The site on this S4 domain-containing protein from a Synechococcus strain poses a mixed chemical problem. Its strands carry charged and amide side chains alongside isoleucines and a tryptophan, so a binder must satisfy polar groups while covering nonpolar ones. The binder here is a 125-residue nanobody, numbered sequentially rather than by an antibody scheme. All structures and binding verdicts come from prediction, and none from measurement.

Target sequence: MVKEGNLGNNGMEGHKEAAADIRQIRVTEKQQGLRLDRGLAEQLPELSRSRLQQLIRQGQVWLNGQPCRDKDRPLQAGDEVEVRIPPATPTALQPEPIPL

Starting nanobody: QVQLVESGGGVVQPGRSLRLSCAASGSTSGIYNMGWYRQAPGKQRELVASIRIRNGGTNYADSVKGRFTISRDNSKNTMYLQMNSLKPEDTAVYYCYAIKRYAYTPTYSRGRMYWGQGTQVTVSS

A model of the two together, with the target as the first chain:
Amino acid sequence: MVKEGNLGNNGMEGHKEAAADIRQIRVTEKQQGLRLDRGLAEQLPELSRSRLQQLIRQGQVWLNGQPCRDKDRPLQAGDEVEVRIPPATPTALQPEPIPL
Amino acid sequence: QVQLVESGGGVVQPGRSLRLSCAASGSTSGIYNMGWYRQAPGKQRELVASIRIRNGGTNYADSVKGRFTISRDNSKNTMYLQMNSLKPEDTAVYYCYAIKRYAYTPTYSRGRMYWGQGTQVTVSS
């Protein structure tokens, strides 16, 4: 990781928040009718269910191109879900991994 | 590896319009989502609008729905935000972003988010 700035907040001043890690999944037929948080937990086992629920509450989970804040939302096979995972410690965003 | 450059910000009176542009350059293949966030002084950054590259699907924050329009010119790798009926509460630094897919696993794809430097929009009488 290009070692980014050490700002304590989400300031945007040429030091962008570190690039968010993005996961995109497609809901399988076996997951038809599962809750959003359970469907994500099955396909992204590296993320705890509590972490996924936090990301959902924060608007970081997108269902079919729209943010979804409802962890209980029933999924349908073929749904596209995107999870935007911010860095563990938020910092000023780098416009890129630019050397500072 | 993706550079984003915003332009079109400025100072305008309430009720007026501005059009922001965001030009993407560098390694732009694999970008599948672009959009705008904004950050007002003392506030957290918030999503304003997004557009999916594949099908043109859009999403807007409730506070701007009906007033702002996001669009994209595929031939120029440029995204636009048309901001109509501007209000003082729209005052913020506006940042464009792009999400580029860079890897796949058997179960999901991985992406990375890139940001521009921001352009100031000030709405005051």
């Amino acid at each position: 990781m290009v070692k980014e700035g050490n700002l304590g907040n989400n300031g945007m001043e040429g030091h962008k928040e570190a690039a968010a890690d993005i996961r995109q999944i497609r809901v399988t037929e076996k997951q038809q009718g599962l809750r959003l948080d359970r469907g994500l937990a099955e396909q992204l086992p590296e993320l705890s269910r509590s972490r996924l629920q936090q990301l959902i509450r924060q608007g970081q989970v997108w269902l079919n191109g729209q943010p979804c804040r409802d962890k209980d939302r029933p999924l349908q096979a073929g749904d596209e879900v995107e999870v935007r995972i911010p860095p563990a410690t938020p910092t000023a965003l780098q416009p890129e991994p630019i050397p500072l | 590896q993706v550079q984003l450059v915003e332009s079109g910000g400025g100072v305008v009176q309430p009720g007026r319009s501005l059009r922001l542009s965001c030009a993407a350059s560098g390694s732009t293949s694999g970008i599948y989502n672009m959009g705008w966030y904004r950050q007002a002084p003392g506030k957290q950054r918030e999503l304003v609008a997004s557009i999916r590259i594949r099908n043109g699907g859009t999403n807007y924050a409730d506070s701007v729905k009906g007033r702002f329009t996001i669009s994209r010119d595929n031939s120029k790798n440029t995204m636009y935000l048309q901001m109509n009926s501007l209000k003082p509460e729209d005052t913020a630094v506006y940042y464009c972003y792009a999400i580029k897919r860079y890897a796949y696993t058997p179960t999901y794809s991985r992406g990375r988010m890139y940001w521009g430097q921001g352009t100031q929009v000030t709405v005051s009488s």

Initially, the binder's CDR3 loop runs along target residues Asp21 to Ile25, its CDR2 lies by target Trp62, and its CDR1 reaches target Gln24 and Glu82. Each round applies swaps to the working design, the best nanobody so far, and is judged against it.

## Round 1

The swaps are p.Ile99Val + p.Arg112Val, both in CDR3. Ile99 rests against target Ile22 and Arg84, while Arg112 grazes target Ala20 and Ile22. The modelled interaction gets weaker. No reliable binding geometry emerges, so neither valine can be singled out.

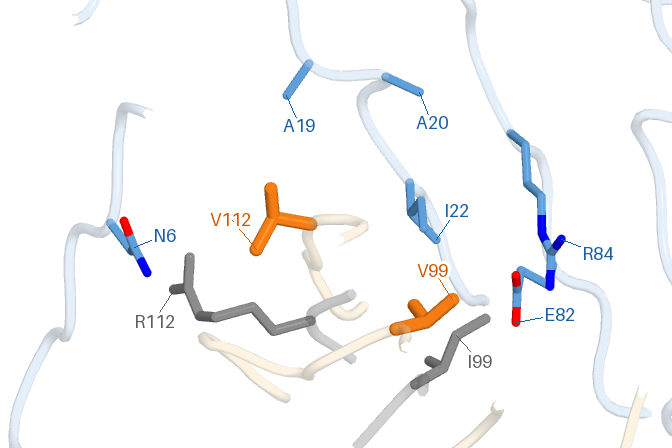
Swaps p.Ile99Val + p.Arg112Val near target Ala20, Ile22 and Arg84, with old side chains gray, new ones orange and target residues blue. Throughout, dashed lines are the polar contacts of just the one model drawn; the description keeps to bonds found in a majority of the models.

## Round 2

In p.Tyr97Glu + p.Tyr108Gln, Tyr97 only brushes target Trp62 and Arg84. Tyr108 hydrogen-bonds to target Arg23 and Glu46 and lies against Arg23, Ile25 and Leu44. The predicted effect is neutral, and the working design stands. In a shifted complex, Gln108 keeps the target Ile25 contact and bonds to the target Gln43 backbone, while Glu97 merely skims target Arg84. Gains and losses may cancel.

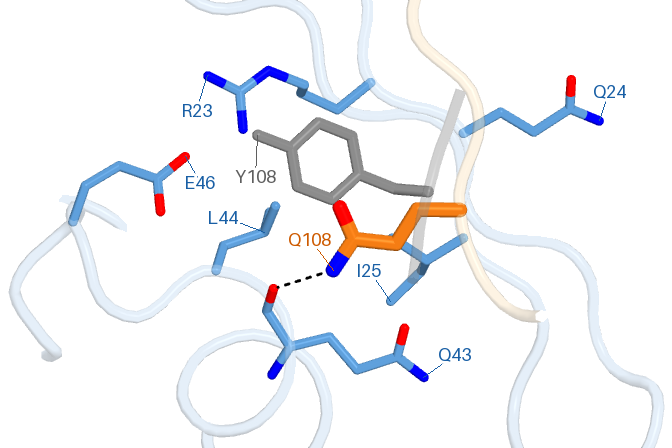
Swap p.Tyr108Gln beside target Arg23, Ile25, Gln43 and Glu46.

## Round 3

With p.Tyr108Gly + p.Met113Tyr, the same tyrosine changes along with a methionine that leans on target Arg84. The pair is predicted to impair binding. The variant cannot be placed with confidence. Glycine removes every side-chain contact at 108, a plausible cost, though the rigid ring at 113 may also contribute.

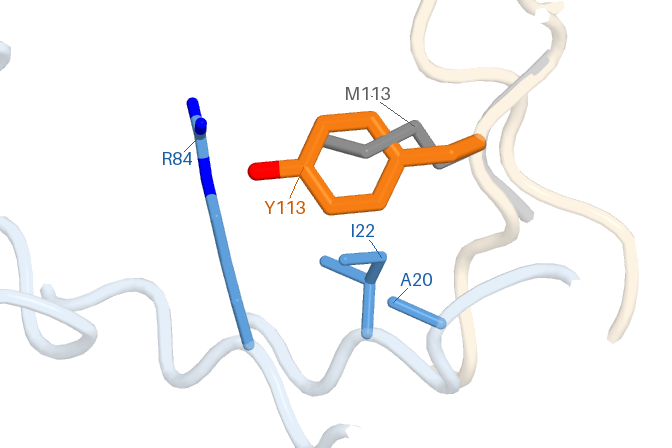
Swap p.Met113Tyr, overlaid on the working design's pose near target Ala20, Ile22 and Arg84.

## Round 4

Swap p.Tyr32Glu replaces a CDR1 ring that covers target Gln24 and hydrogen-bonds to target Glu82. This is predicted to destabilize the complex. No dependable arrangement results, perhaps because the ring is gone and a negative charge would now face an acidic target residue.

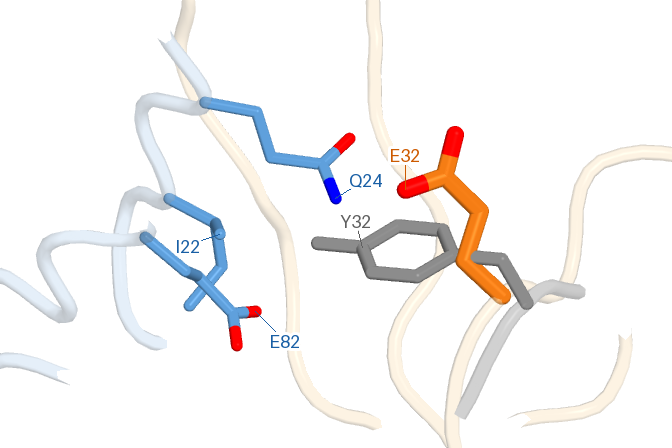
Swap p.Tyr32Glu, overlaid on the working design's pose near target Gln24 and Glu82.

## Round 5

The pair p.Tyr102Lys + p.Arg112Lys alters peripheral residues: Tyr102 grazes target Asp21, and Arg112 target Ala20 and Ile22. Predicted binding is essentially unchanged, and neither swap is kept. Lys102 finds no lasting partner, and Lys112 meets target Ala19. The binder resettles, gaining backbone bonds but losing its Arg52 salt bridge to target Glu80, apparently an even trade.

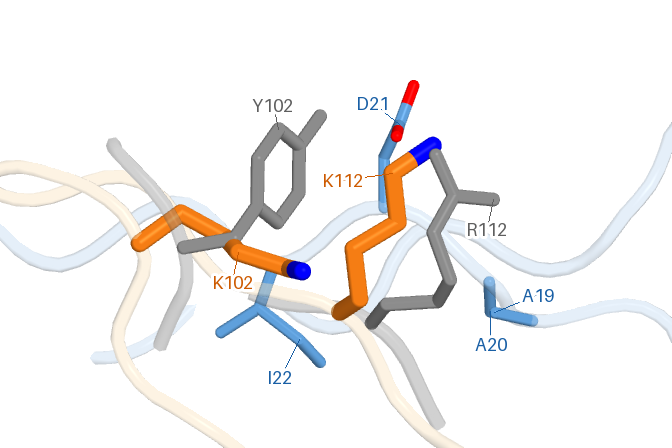
Swaps p.Tyr102Lys + p.Arg112Lys near target Ala19, Ala20 and Asp21.

## Round 6

In p.Ser50Asn + p.Ile99Val, Ser50 of CDR2 sits against target Trp62, and Ile99 against target Ile22 and Arg84. The modelled interaction stays about level, so the working design remains. The binder moves, Asn50 bonds to the target Gly65 backbone, and Val99 makes only glancing contacts. Valine is thus tolerable here, which casts some suspicion on Val112 in round 1, although Asn50 could be compensating.

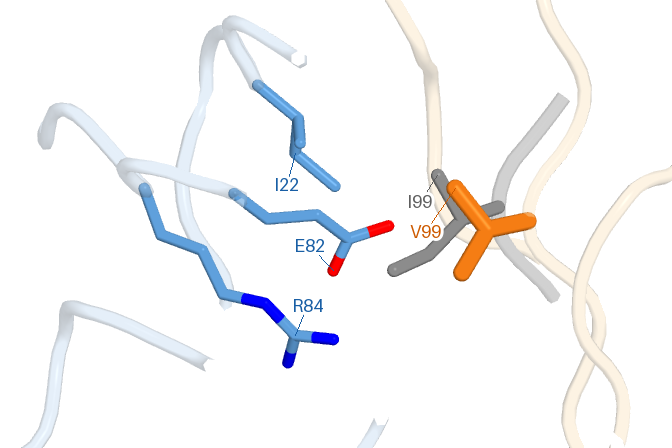
Swap p.Ile99Val among target Ile22, Glu82 and Arg84.

## Round 7

Next comes p.Gly111Ser + p.Tyr114Phe. Gly111 pairs its backbone with that of target Ile22, whereas Tyr114 has no steady partner. The predicted effect is negative. The model yields no trustworthy placement. A side chain at 111 may disturb the backbone pairing, but that swap is not tested alone.

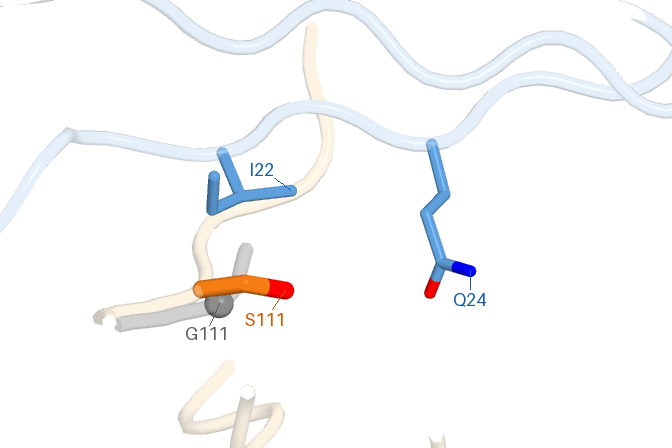
Swap p.Gly111Ser, overlaid on the working design's pose near target Ile22 and Gln24.

## Round 8

Swap p.Thr107Pro changes a CDR3 residue in light contact with target Gln24, Ile25 and Gln43. It is predicted to strengthen binding and enters the working design. Pro107 nestles against target Gln43, and in the adjusted complex binder Met113 forms a backbone bond with target Ala20. Proline restricts backbone rotation and may hold the loop in a shape suited to the target strand.

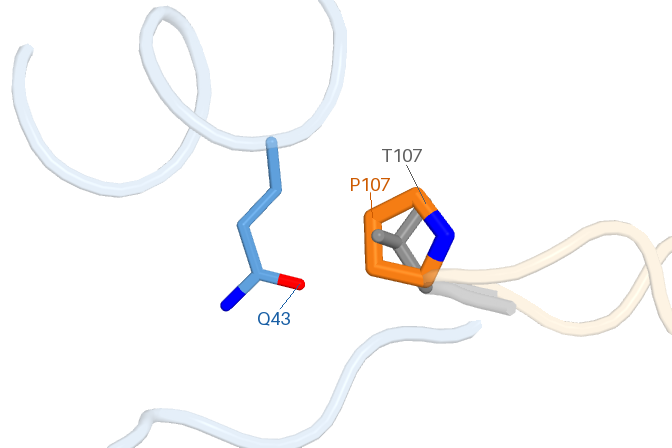
Swap p.Thr107Pro next to target Gln43.

## Round 9

Both swaps in p.Arg52Leu + p.Asn59Val fall in CDR2. Arg52 now only skims target Asn64 and Gly65, and Asn59 touches target Gln66. The modelled interaction gets stronger, and both are carried forward. Val59 contacts target Trp62, Gln66 and Pro67, Leu52 grazes target Gly65, and binder Asn33 gains a hydrogen bond to target Arg84. Nonpolar side chains probably suit the tryptophan and proline patch, though the credit cannot be divided.

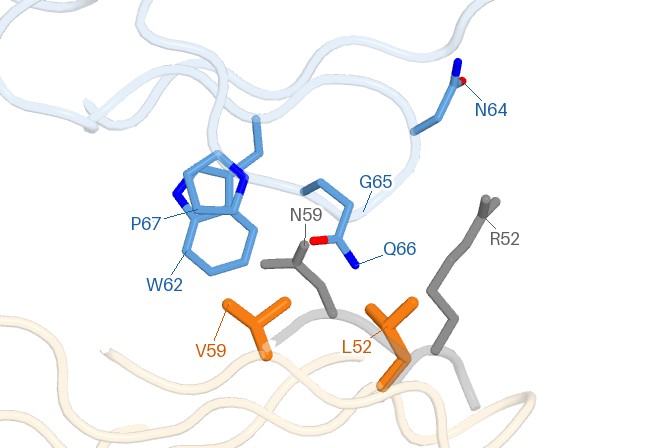
Swaps p.Arg52Leu + p.Asn59Val near target Trp62, Gly65, Gln66 and Pro67.

## Round 10

In p.Tyr108Glu + p.Arg112Ile, Tyr108 still bonds to target Arg23 and Glu46, while Arg112 now touches target Ala19 and forms a salt bridge with Asp21. Together the swaps are predicted to weaken binding greatly. The binder shifts, Glu108 retains only faint contacts, and Ile112 keeps target Ala19 without the salt bridge. Lost polar bonds and a carboxylate near target Glu46 may both matter.

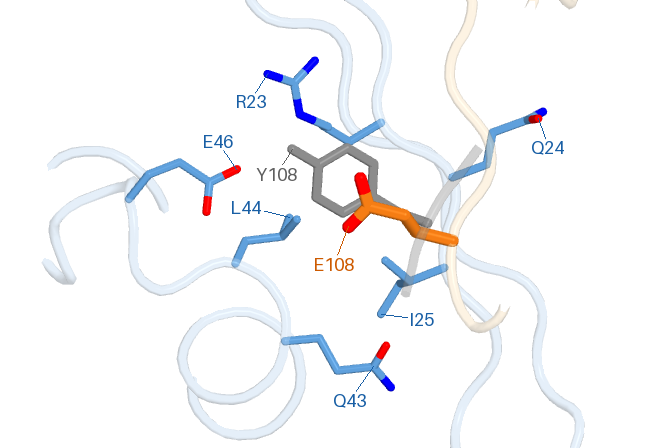
Swap p.Tyr108Glu near target Arg23, Ile25, Gln43 and Glu46.

## Round 11

Swap p.Tyr32Asn replaces the ring lying against target Gln24 and Glu82 and bonded to the latter. The predicted effect is negative. In the altered complex, Asn32 just brushes target Gln24. It is probably too short to reach target Glu82, so even an uncharged polar substitute falls short.

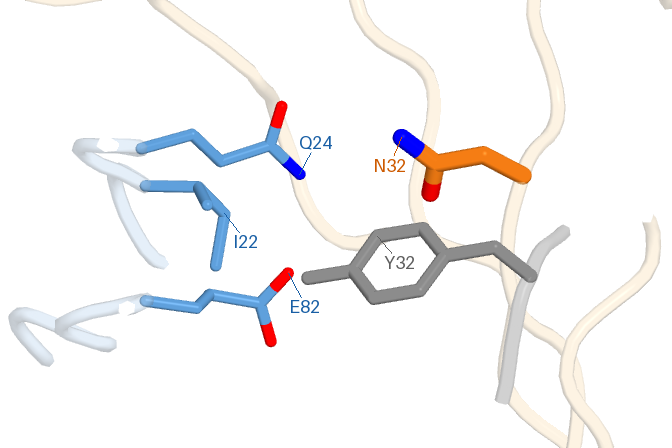
Swap p.Tyr32Asn beside target Gln24 and Glu82.

## Round 12

The pair p.Ile99Glu + p.Gly111Phe changes two neighbours of target Ile22: Ile99 meets it by side chain, also touching target Arg84, and Gly111 by backbone. The modelled interaction gets much weaker. No credible complex is obtained. Either a charge against the isoleucine or a bulky ring at the backbone pairing could be responsible.

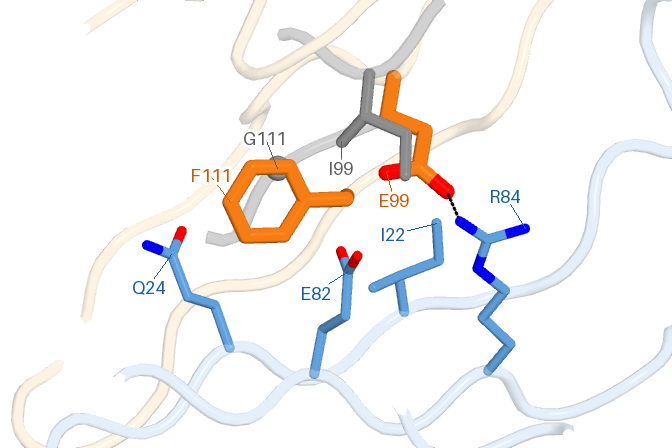
Swaps p.Ile99Glu + p.Gly111Phe near target Ile22, Gln24 and Arg84.

## Round 13

In p.Pro107Val + p.Ser109Tyr, Pro107 lightly touches target Gln43, and Ser109 shares a backbone bond with target Gln24. These swaps are predicted to destabilize the complex severely. Tyr109 keeps that bond and Val107 pairs with target Arg26, but the binder moves and its Met113 loses the backbone bond to target Ala20. Added bulk or lost rigidity may distort the loop.

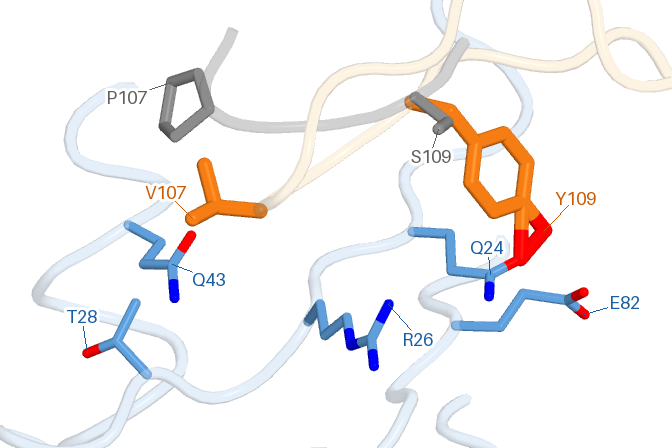
Swaps p.Pro107Val + p.Ser109Tyr near target Gln24, Arg26 and Gln43, with the earlier binder overlaid on the new pose.

## Round 14

The swaps are p.Gly57Ser + p.Tyr108Gln. Gly57 has no lasting target contact, while Tyr108 bonds to target Arg23 and Glu46 and covers Ile25 and Leu44. The pair is predicted to improve binding and joins the working design. Gln108 hydrogen-bonds to target Arg23 and to both side chain and backbone of Gln43, still touching Ile25. Binder Pro107 gains a backbone bond with target Arg26. Ser57 stays clear of the target, making glutamine the likelier contributor. Its neutral showing in round 2 involved a different background and companion swap.

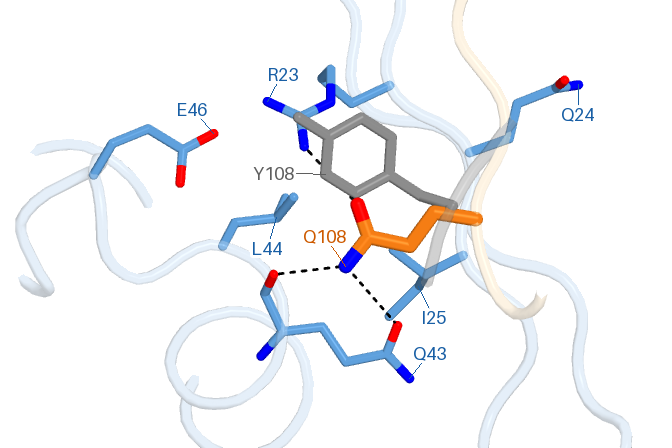
Swap p.Tyr108Gln among target Arg23, Ile25 and Gln43.

## Round 15

Swap p.Tyr32Phe removes only the hydroxyl from a residue that hydrogen-bonds to target Gln24 and Glu82. The modelled interaction gets weaker. Phe32 makes just fleeting contact with target Ile22, Gln24 and Glu82. Taken with the glutamate and asparagine variants, this suggests the position needs both the ring's reach and its polar tip.

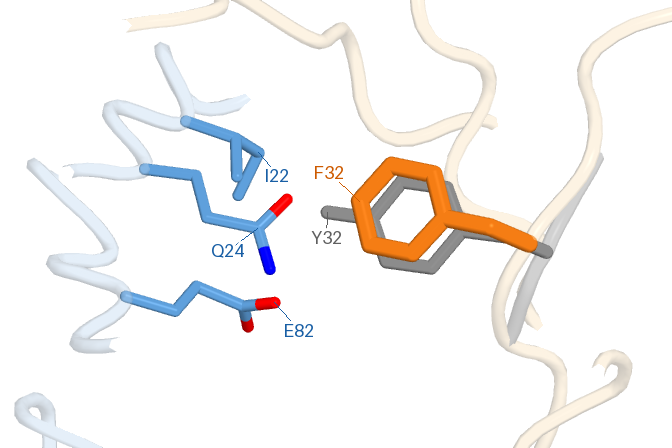
Swap p.Tyr32Phe near target Ile22, Gln24 and Glu82.

## Round 16

Swap p.Leu52Trp changes a CDR2 residue that by now has no steady target partner. It is predicted to stabilize the complex and is retained. As the binder resettles, Trp52 lies against target Trp62 and Gly65 and hydrogen-bonds to the Gly65 backbone. The indole probably spans a gap that leucine leaves open, offering both aromatic surface and a hydrogen-bond donor.

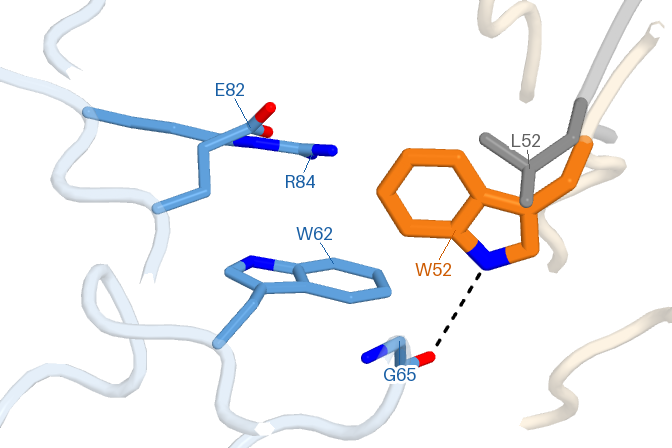
Swap p.Leu52Trp beside target Trp62 and Gly65.

## Round 17

In p.Asn33Met, the outgoing CDR1 amide is hydrogen-bonded to target Arg84. The predicted effect is strongly negative. Met33 only grazes target Trp62 and Arg84, and binder Ser50 and Trp52 lose their hold on target Trp62. The missing polar bond may let this whole region slip.

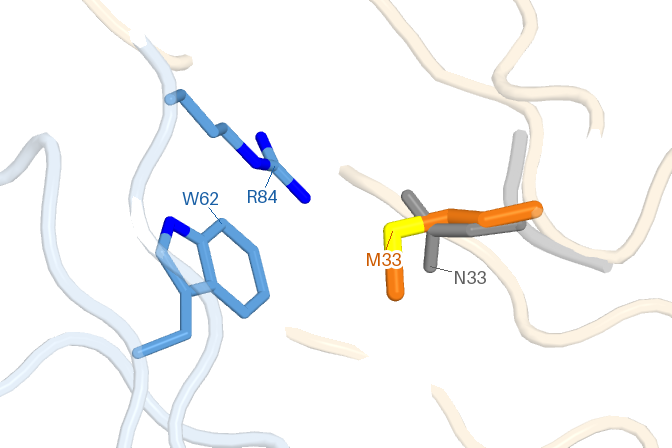
Swap p.Asn33Met near target Trp62 and Arg84.

## Round 18

Swap p.Tyr97Trp replaces another hydrogen-bond partner of target Arg84. It is predicted to impair binding substantially. Trp97 touches the arginine without bonding to it, and the displaced binder loses the bonds from its Trp52 to target Gly65 and its Gln108 to target Arg23. The larger ring, lacking a hydroxyl, seems to push the interface out of alignment.

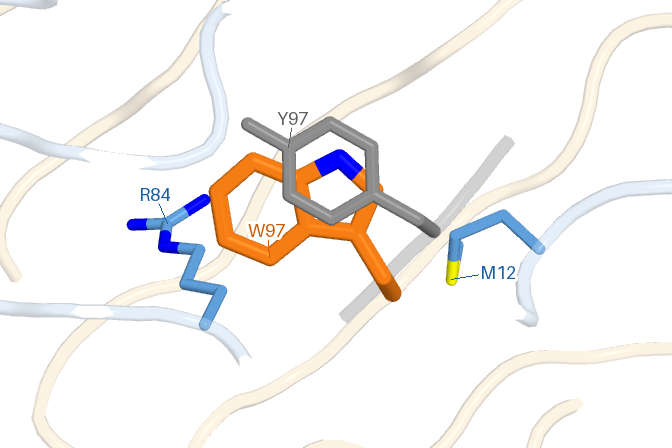
Swap p.Tyr97Trp near target Met12 and Arg84.

## Round 19

In p.Asn33Val + p.Val59Asn, Asn33 bonds to target Arg84, and Val59 rests on target Trp62 and Pro67. The modelled interaction becomes far weaker. Asn59 preserves both contacts, but Val33 scarcely reaches target Glu82 and Arg84, and the binder shifts. Given round 17, losing Asn33 is the likelier cause, though the swaps are not separated.

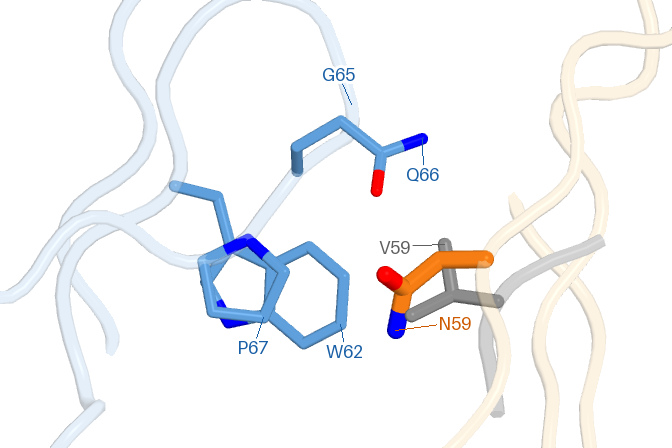
Swap p.Val59Asn near target Trp62, Gln66 and Pro67.

## What the predictions favor

The best design is the one from round 16, carrying p.Leu52Trp (originally arginine) with p.Gly57Ser + p.Asn59Val + p.Thr107Pro + p.Tyr108Gln. Its interface is modelled with confidence, and its predicted binding is far stronger than that of the starting nanobody.

Final nanobody: QVQLVESGGGVVQPGRSLRLSCAASGSTSGIYNMGWYRQAPGKQRELVASIWIRNGSTVYADSVKGRFTISRDNSKNTMYLQMNSLKPEDTAVYYCYAIKRYAYTPPQSRGRMYWGQGTQVTVSS

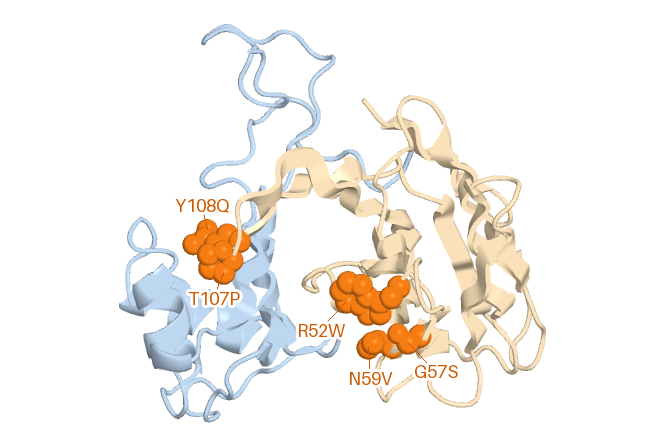
The whole final complex, with the target pale blue, the binder pale orange and side chains that differ from the start as orange spheres.

The predictions favor a CDR3 that pairs backbone to backbone with the target: binder Pro107, Ser109, Gly111 and Met113 meet target Arg26, Gln24, Ile22 and Ala20, respectively. Proline suits 107, a neutral amide appears to suit 108, and small residues seem safest at 109 and 111. Binder Ile99 supplies nonpolar cover for target Ile22, and binder Arg110 pairs with target Asp21.

Around target Gln24, Glu82 and Arg84, the models favor precisely placed hydrogen-bonding groups from binder Tyr32, Asn33 and Tyr97. Around target Trp62, they favor tryptophan at binder position 52, with valine at 59 less firmly supported.

The predictions argue against replacing Tyr32, making position 33 nonpolar or enlarging Tyr97. On the weaker evidence of paired swaps, they also discourage acids at 99 or 108, glycine at 108, aliphatic residues at 112 and added bulk at 109 or 111.